Target: the DUF4430 domain-containing protein from Methanothrix.

Target sequence: MIFNRKSKDGRVKAEVYINYGDENESVNGQKRIKKAEVLINPGMSVLEILKMVSNIEYTPDESATGHMGSMITAIDGFKNDLTHFWLYYLREEDDGGWRLPMETPDSVLIKKNIMIAWRYHDLQEKGPGAAGNQVFGPFYSKECIARVKRCNRQF

Starting binder sequence: NEKLEKIIEALENVSEYIEDDYDFFKEEISDDDDDDDEDEEAVKKFIRALAYQLLRPVYWLIKQL

Here is the predicted structure of the unmutated complex.
Amino acid sequence: MIFNRKSKDGRVKAEVYINYGDENESVNGQKRIKKAEVLINPGMSVLEILKMVSNIEYTPDESATGHMGSMITAIDGFKNDLTHFWLYYLREEDDGGWRLPMETPDSVLIKKNIMIAWRYHDLQEKGPGAAGNQVFGPFYSKECIARVKRCNRQF
Amino acid sequence: NEKLEKIIEALENVSEYIEDDYDFFKEEISDDDDDDDEDEEAVKKFIRALAYQLLRPVYWLIKQL
């Protein structure tokens, strides 16, 4: 029946990018970035959406204060350690760019079409990290940015 | 005191990472027009978010030591 088209149109699209970092490559043949699209019911959390598209490890909120929230400790076997960690970034349909939220992924509920980018960061690499992902989006490379700056000096 | 040294190293790595990101973000959004106050608030908001997001995984990793 045609009725179910309206119900499908009531769902939202989440585009998810997972960037495993400059030092790693994706098994999907697109180097270090995986892309997935899912249709979800409004109100699903960023954490739940990530679970749909990847293998994750995460903590429940176990802080003594109850303020820690859930956080990712691994995506697809790439684990947090003292020098590596996962961050996520959001871009809504009308946004001009990406933003790094303050909230934990289990507390961010998606109600409109959205792009979500997860990035595995290396604390010991110099140059742009989270700022580069916010400014250039999920495809940026520190090597690529460095080449652009060198070329600009030549002009 | 090996555990303490690892904690200090992790905090130093986070501090240097935030400083590098601050410098980069400030440079990338800065221009010569009159929007400097709005740029400064955007930088502060980004740095708060970055620090807040980095402290959780660092705290959790320190607990595992």
């Amino acid at each position: 029946m045609i009725f179910n088209r309206k119900s499908k149109d009531g769902r939202v699209k989440a585009e998810v990018y997972i960037n495993y970092g400059d030092e790693n490559e994706s098994v999907n043949g697109q180097k270090r970035i995986k892309k997935a699209e899912v249709l979800i019911n409004p109100g699903m959390s960023v954490l739940e959406i990530l679970k749909m598209v990847s293998n994750i490890e995460y903590t429940p909120d176990e802080s003594a204060t109850g303020h820690m929230g859930s956080m990712i400790t691994a995506i697809d076997g790439f684990k947090n350690d003292l020098t590596h960690f996962w961050l996520y970034y959001l871009r809504e349909e009308d946004d001009g760019g990406w933003r790094l939220p303050m909230e934990t992924p289990d507390s961010v509920l998606i109600k409109k079409n959205i792009m979500i980018a997860w990035r595995y960061h290396d604390l010991q690499e110099k140059g742009p990290g989270a700022a580069g992902n916010q400014v250039f989006g999920p495809f940026y490379s520190k090597e690529c940015i460095a080449r652009v700056k060198r070329c600009n000096r030549q002009f | 005191n090996e555990k303490l040294e690892k904690i200090i190293e992790a905090l130093e790595n986070v501090s240097e990472y935030i400083e590098d990101d601050y410098d980069f973000f400030k440079e990338e959004i800065s221009d010569d027009d009159d929007d400097d106050d709005e740029d400064e608030e955007a930088v502060k908001k980004f740095i708060r978010a970055l620090a807040y997001q980095l402290l959780r995984p660092v705290y959790w990793l320190i607990k595992q030591l």

Every structure here is predicted, and each verdict on binding comes from rating those modelled interfaces, not from measurement.

## Variant 1

Problem: What happens when the binder's first helix takes Asp21 to Gln and Phe25 to Tyr?

Solution: The ranking holds level, so the parent sequence stays. As the binder shifts, position 21 trades backbone hydrogen bonds with target Gly129, Ala130 and Ala131 for bonding to Gly127. Ring 25 moves from target Ala131 and Val135 to Tyr140 and Ile145. Gains and losses seem to cancel.

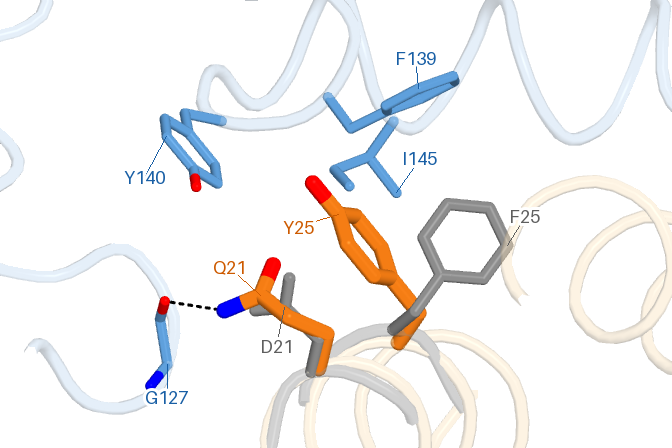
Asp21 to Gln and Phe25 to Tyr near target Gly127 and Tyr140, with the old binder overlaid on the new pose (old side chains gray, new orange, target blue). Only one of the repeated predictions is pictured each time, with dashes for its possible hydrogen bonds; the discussion ignores those that don't recur across predictions.

## Variant 2

Problem: How do Tyr52 to Phe and Leu54 to Phe fare in the second helix?

Solution: This variant ranks far lower and is dropped. Tyr52 lay against target Met102, and Leu54 against Phe85 and Leu123; now the binder cannot be placed reliably. A ring at 54 may crowd that hydrophobic patch, though neither substitution is tested alone.

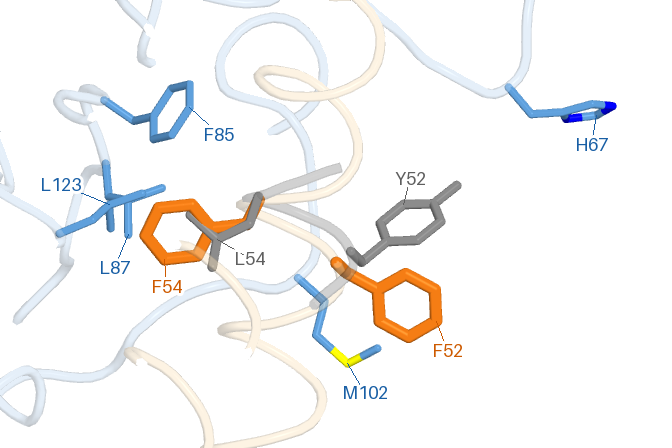
Leu54 to Phe and Tyr52 to Phe, with target Phe85, Met102 and Leu123.

## Variant 3

Problem: What follows from Tyr17 to Ile with Arg48 to Lys?

Solution: The pair ranks far lower and is discarded. No dependable binding arrangement emerges. Arg48 only grazed target Met102, whereas Tyr17 hydrogen-bonded to target His121 and Ala130 and leaned on Leu123. Replacing its long ring with a short, branched side chain is the likelier cause.

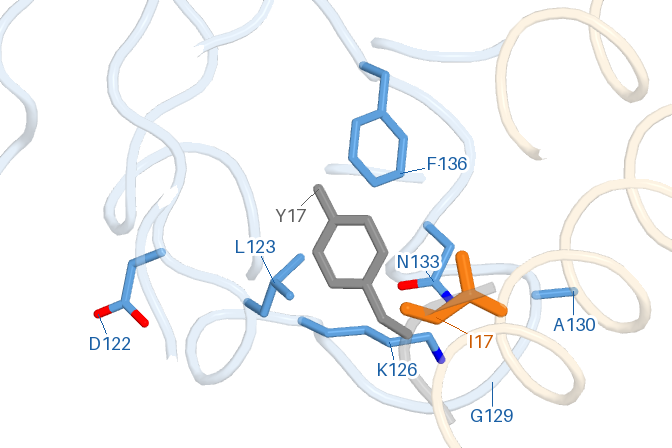
Tyr17 to Ile, with target Leu123, Gly129 and Ala130.

## Variant 4

Problem: Where do Asn13 to Phe and Gln53 to Ile leave the design?

Solution: It ranks far lower, and the parent sequence stands. The modelled placement is uncertain. Asn13 merely brushed the target around Leu82, but Gln53 hydrogen-bonded to the target backbone from Pro101 to Glu103. Isoleucine's side chain cannot do that, which may explain the fall.

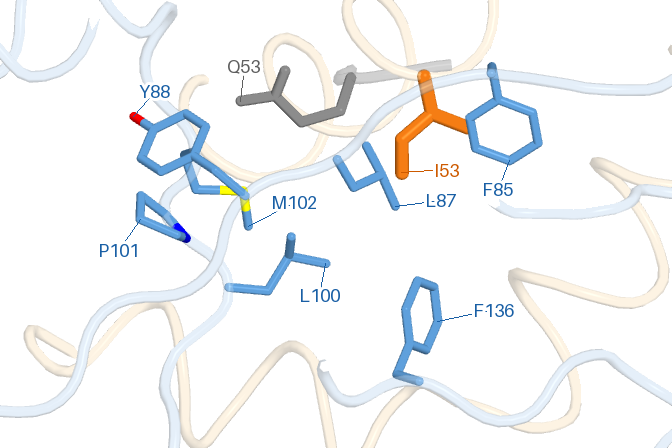
Gln53 to Ile, with target Leu87, Pro101 and Met102.

## Variant 5

Problem: What is the effect of Asp21 to Lys, Phe24 to Tyr and Glu28 to Met?

Solution: Together they rank higher and become the parent sequence. The binder shifts, and Lys21 bonds to the backbone of target Glu125 and Gly127 in place of Gly129 to Ala131. Tyr24 keeps target Pro128, exchanging Ala131 and Phe136 for Gly127. Met28 rests on target Tyr140 and Cys144, where glutamate made little contact. Lysine's reach and methionine's hydrophobicity could both contribute.

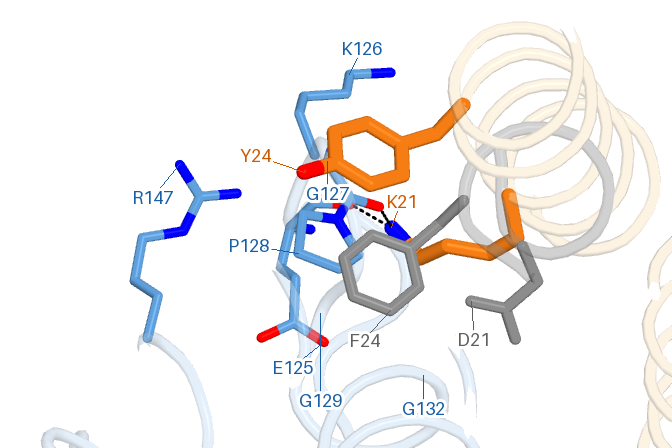
Asp21 to Lys and Phe24 to Tyr, with target Glu125, Gly127 and Pro128.

## Variant 6

Problem: How does the binder respond to Asp39 to Glu, Gln53 to Gly and Arg56 to Phe?

Solution: It ranks far lower, so none is kept. The model finds no trustworthy fit. Asp39 was peripheral, but Gln53 bonded to the backbone of target Pro101 to Glu103, and Arg56 to that of Met68. Both polar side chains disappear, and glycine may also loosen the helix.

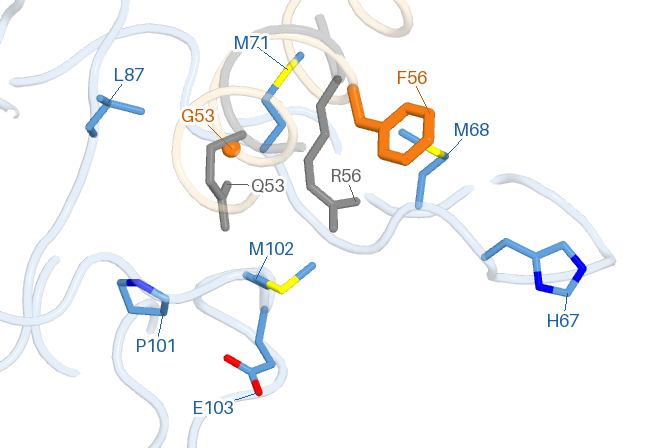
Arg56 to Phe and Gln53 to Gly, overlaid on the earlier pose, with target Met68, Pro101 and Met102.

## Variant 7

Problem: What comes of Ile29 to Ala and Tyr59 to Ser?

Solution: The rank is essentially unchanged, and the parent sequence remains. Ile29 touched target Tyr140 and Tyr59 touched Met68; their smaller replacements make no lasting contact. These contacts appear dispensable.

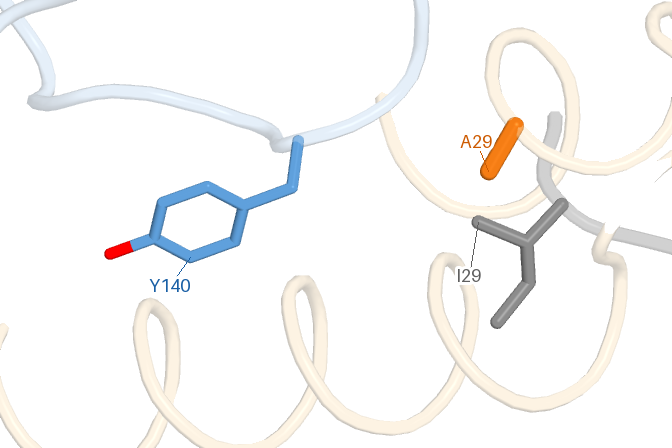
Ile29 to Ala, with target Tyr140.

## Variant 8

Problem: How do Asp32 to Ala and Phe46 to Tyr compare with the parent sequence?

Solution: They rank higher, and both carry forward. Position 32 stays clear of the target, though alanine generally favors helices. Tyr46 retains target Leu100 but loses Ala131, Gly132, Val135 and Phe136. Elsewhere, binder Tyr17 regains its bond to target His121, and Gln53 swaps backbone bonds with Met102 and Glu103 for Tyr88. The contacts do not clearly explain the gain.

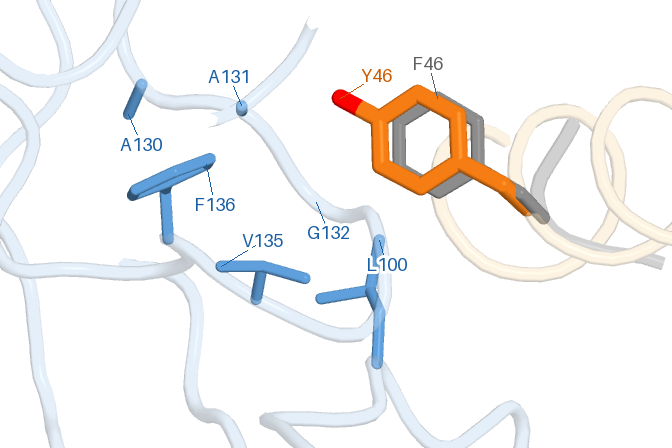
Phe46 to Tyr, with target Leu100, Ala131 and Phe136.

## Variant 9

Problem: What do Val14 to Phe, Asp20 to Glu and Tyr46 to Phe produce?

Solution: The result ranks far lower and is set aside. The binder shifts, yet position 14 still skims target Leu123, 20 keeps Lys126 and Gly127, and 46 keeps Leu100. Binder Met28 and Arg48 lose contacts while Trp60 gains some, leaving the size of the drop unexplained.

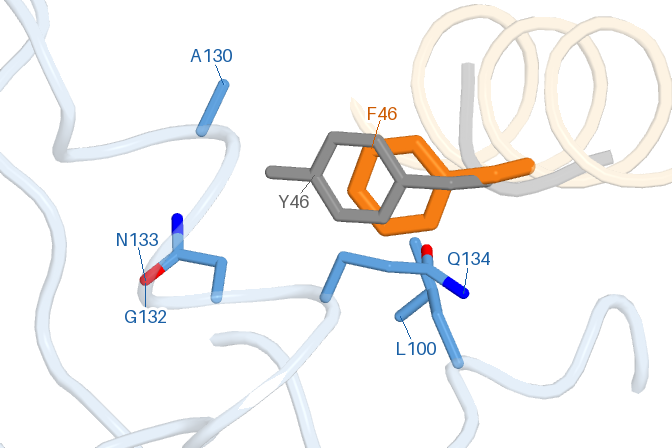
Tyr46 to Phe, with target Leu100 and Ala130.

## Variant 10

Problem: How does Gln53 to Ile fare alongside Arg56 to Met?

Solution: The variant ranks far lower and is not retained. Its position on the target is unresolved. Gln53 bonded to the backbone of target Tyr88 and Pro101, while Arg56 lay against Met71. Isoleucine again accompanies a steep fall, suggesting that hydrophobic contact cannot replace hydrogen bonding at 53.

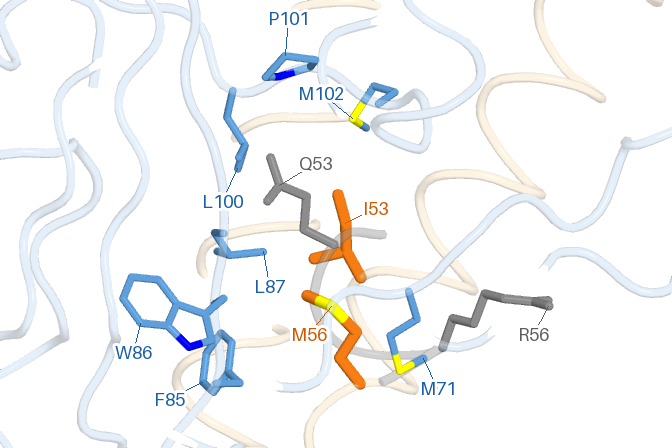
Gln53 to Ile and Arg56 to Met, with target Met71, Leu87 and Pro101.

## Variant 11

Problem: What about Asp33 to Gly, in the binder's loop, with Gln53 to His?

Solution: This ranks lower, leaving the parent sequence in place. Neither residue at 33 engages the target. His53 preserves target Leu87, Leu100 and the Pro101 bond, but loses Tyr88. The binder shifts, and its Val58 and Leu61 lose target Phe85 and Asp81, respectively. Either substitution could be responsible.

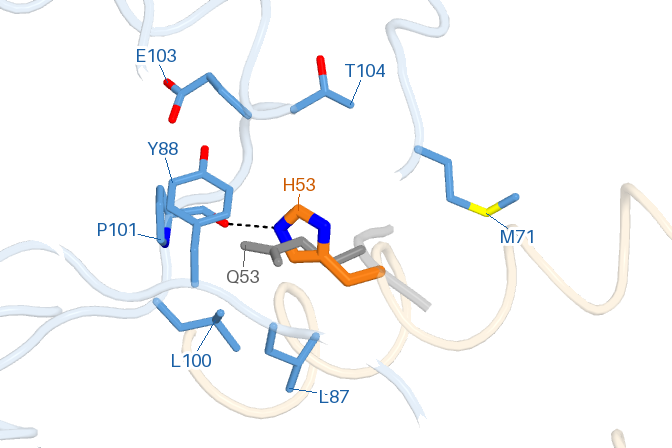
Gln53 to His, with target Leu87, Tyr88 and Pro101.

## Variant 12

Problem: What results from Lys21 to Pro and Ala49 to Phe?

Solution: The design ranks far lower and is abandoned. No convincing complex is predicted. Proline cannot supply Lys21's bonds to target Glu125 and Gly127 and may kink the helix, while phenylalanine may not fit where Ala49 nestled against target Leu100.

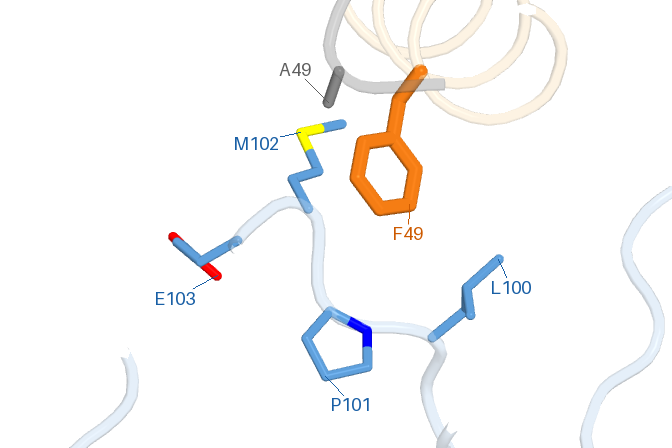
Ala49 to Phe, with target Leu100 and Met102.

## Variant 13

Problem: Where do Ala49 to Gly and Leu54 to Lys place?

Solution: They rank far lower, and the parent sequence continues. The binder has no settled placement. Glycine removes the methyl group that met target Leu100, and lysine brings a charge to where Leu54 met target Phe85 and Leu87. Both plausibly suit this hydrophobic surface poorly.

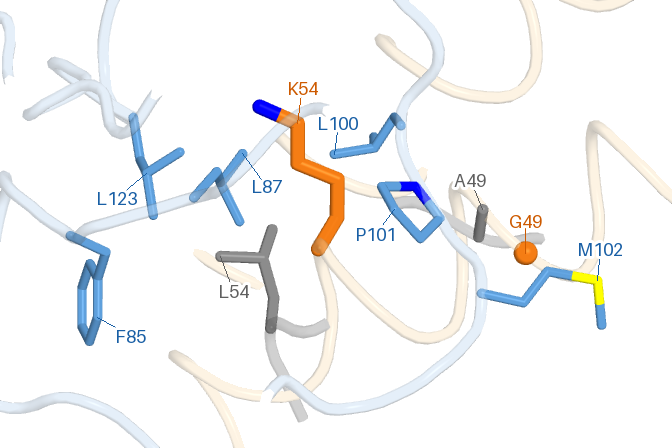
Leu54 to Lys and Ala49 to Gly, with target Phe85, Leu87 and Leu100.

## Variant 14

Problem: What changes with Asp20 to Ala and Val58 to Tyr?

Solution: The variant ranks far lower and goes no further. Ala20 still touches target Lys126 but loses the Gly127 bond, along with a negative charge that could complement the lysine. Tyr58 meets target Phe85 as valine did, though its bulk may drive the shift that takes binder Leu61 off that ring.

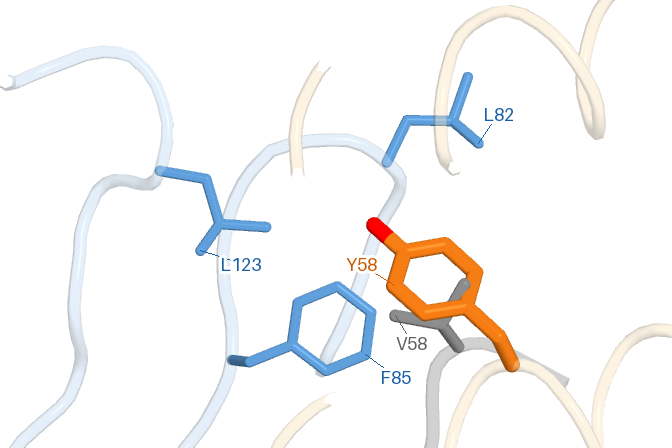
Val58 to Tyr, with target Leu82, Phe85 and Leu123.

## Variant 15

Problem: How do Tyr52 to Val and Pro57 to Leu perform?

Solution: The pair ranks higher and forms the new parent sequence. Val52 keeps target Met102, while position 57 keeps Phe85 and trades Met71 for Asn80. Binder Gln53 lets go of target Tyr88 but regains backbone bonds to Met102 and Glu103, and Arg56 bonds to Met102. Removing a mid-helix proline may seat the helix better, although Val52 could also contribute.

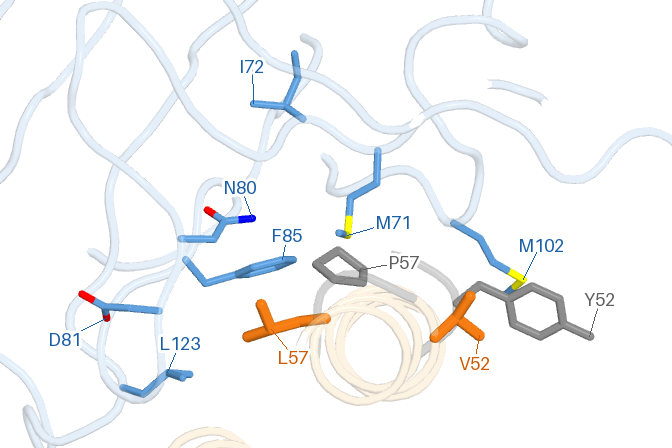
Pro57 to Leu and Tyr52 to Val, with target Asn80, Phe85 and Met102.

## Variant 16

Problem: What is the outcome of Tyr17 to Phe with Asp31 to Glu?

Solution: It ranks on a par with the parent sequence, which stays. Position 31 remains off the interface. Phe17 loses the hydrogen bond to target His121 but lies against His121, Phe85 and Leu123, suggesting that the ring matters more than the hydroxyl.

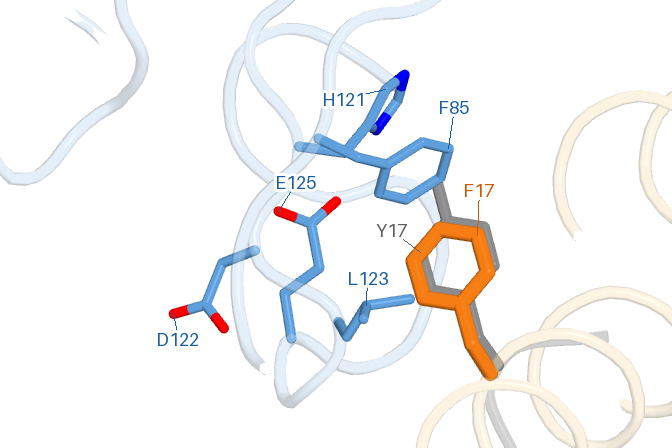
Tyr17 to Phe, with target Phe85, His121 and Leu123.

## Variant 17

Problem: What happens with Tyr24 to Phe and Leu57 to Pro?

Solution: These reversions rank lower and are not adopted. Phe24 keeps target Pro128 and adds Gly127, while Pro57 returns from Asn80 to Met71. Binder Ala49 and Gln53 lose target Met102, and Trp60 loses Thr73. This fits proline unsettling the second helix, without excluding a role for the lost hydroxyl at 24.

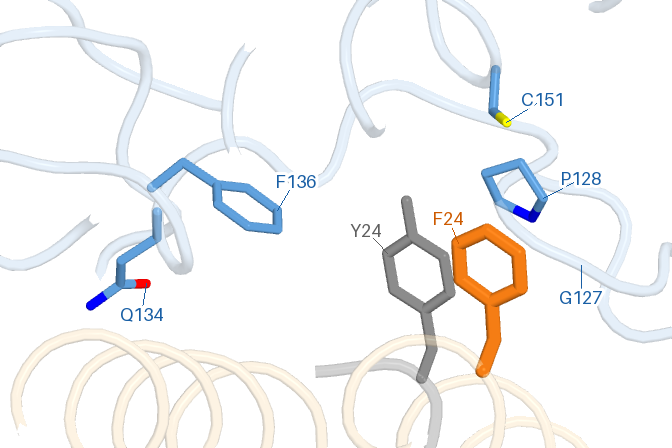
Tyr24 to Phe, with target Gly127 and Pro128.

## Variant 18

Problem: How does Asp31 to Glu fare with Asp39 to Thr?

Solution: The ranking barely moves, so the parent sequence is retained. Glu31 makes no stable contact. Thr39 hydrogen-bonds to target Arg147, where aspartate had no steady partner, but binder Gln53 loses its bond to target Met102. The new peripheral bond brings no evident net benefit.

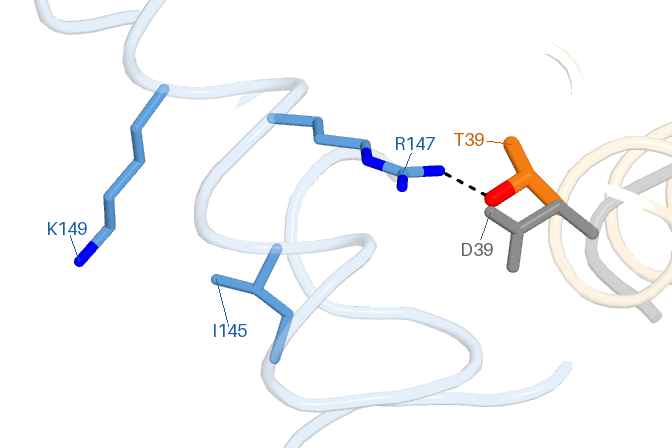
Asp39 to Thr, with target Ile145, Arg147 and Lys149.

## Variant 19

Problem: What do Asp31 to Glu, Lys45 to Glu and Gln53 to His do together?

Solution: They rank about level and are not carried forward. Positions 31 and 45 stay away from the target. His53 loses the bonds to target Met102 and Glu103, but keeps Leu87 and the Pro101 bond and adds Leu100. Unlike isoleucine or glycine, histidine offers side-chain hydrogen bonding, which may be why this background tolerates it.

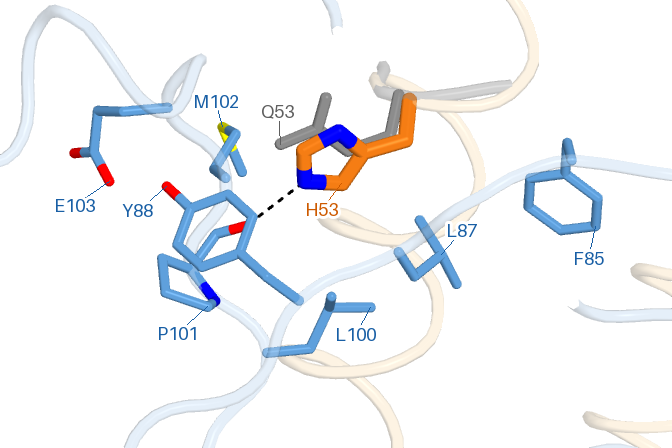
Gln53 to His, with target Leu87, Leu100 and Pro101.

## The final design

Variant 15 is the best overall, ranking far higher than the start with a confidently predicted interface. It carries Asp21 to Lys, Phe24 to Tyr, Glu28 to Met, Asp32 to Ala, Phe46 to Tyr, Tyr52 to Val and Pro57 to Leu.

Final sequence: NEKLEKIIEALENVSEYIEDKYDYFKEMISDADDDDDEDEEAVKKYIRALAVQLLRLVYWLIKQL

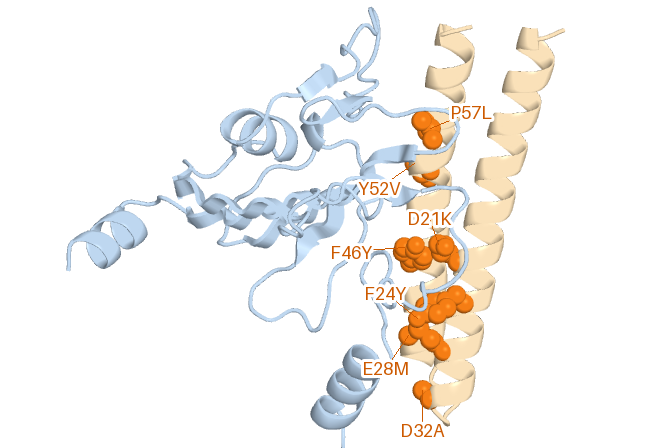
The final complex, with the target pale blue, the binder pale orange and side chains that differ from the start as orange spheres.

## What this target wants

On the binder's second helix, the predictions favor a hydrogen-bonding residue at 53, preferably glutamine, facing the target backbone at Pro101 to Glu103, with Arg56 alongside. Around these, they favor hydrophobic contacts: Tyr46, a small Ala49 and Leu50 at target Leu100, Val52 at Met102, and leucines at 54 and 57 against Phe85. Binder Trp60 and Leu61, never varied, cover target Met71, Thr73 and Leu82.

On the first helix, they favor an aromatic ring at 17 beside target His121 and Leu123, Asp20 and Lys21 bonding to the Glu125 to Gly127 loop, and Tyr24 over Pro128.

Because substitutions always came in groups, individual effects remain inferences. The predictions argue against helix prolines, glycine at 49 or 53, isoleucine at 17 or 53, charge at 54, and bulky rings at 14, 49, 54 or 58.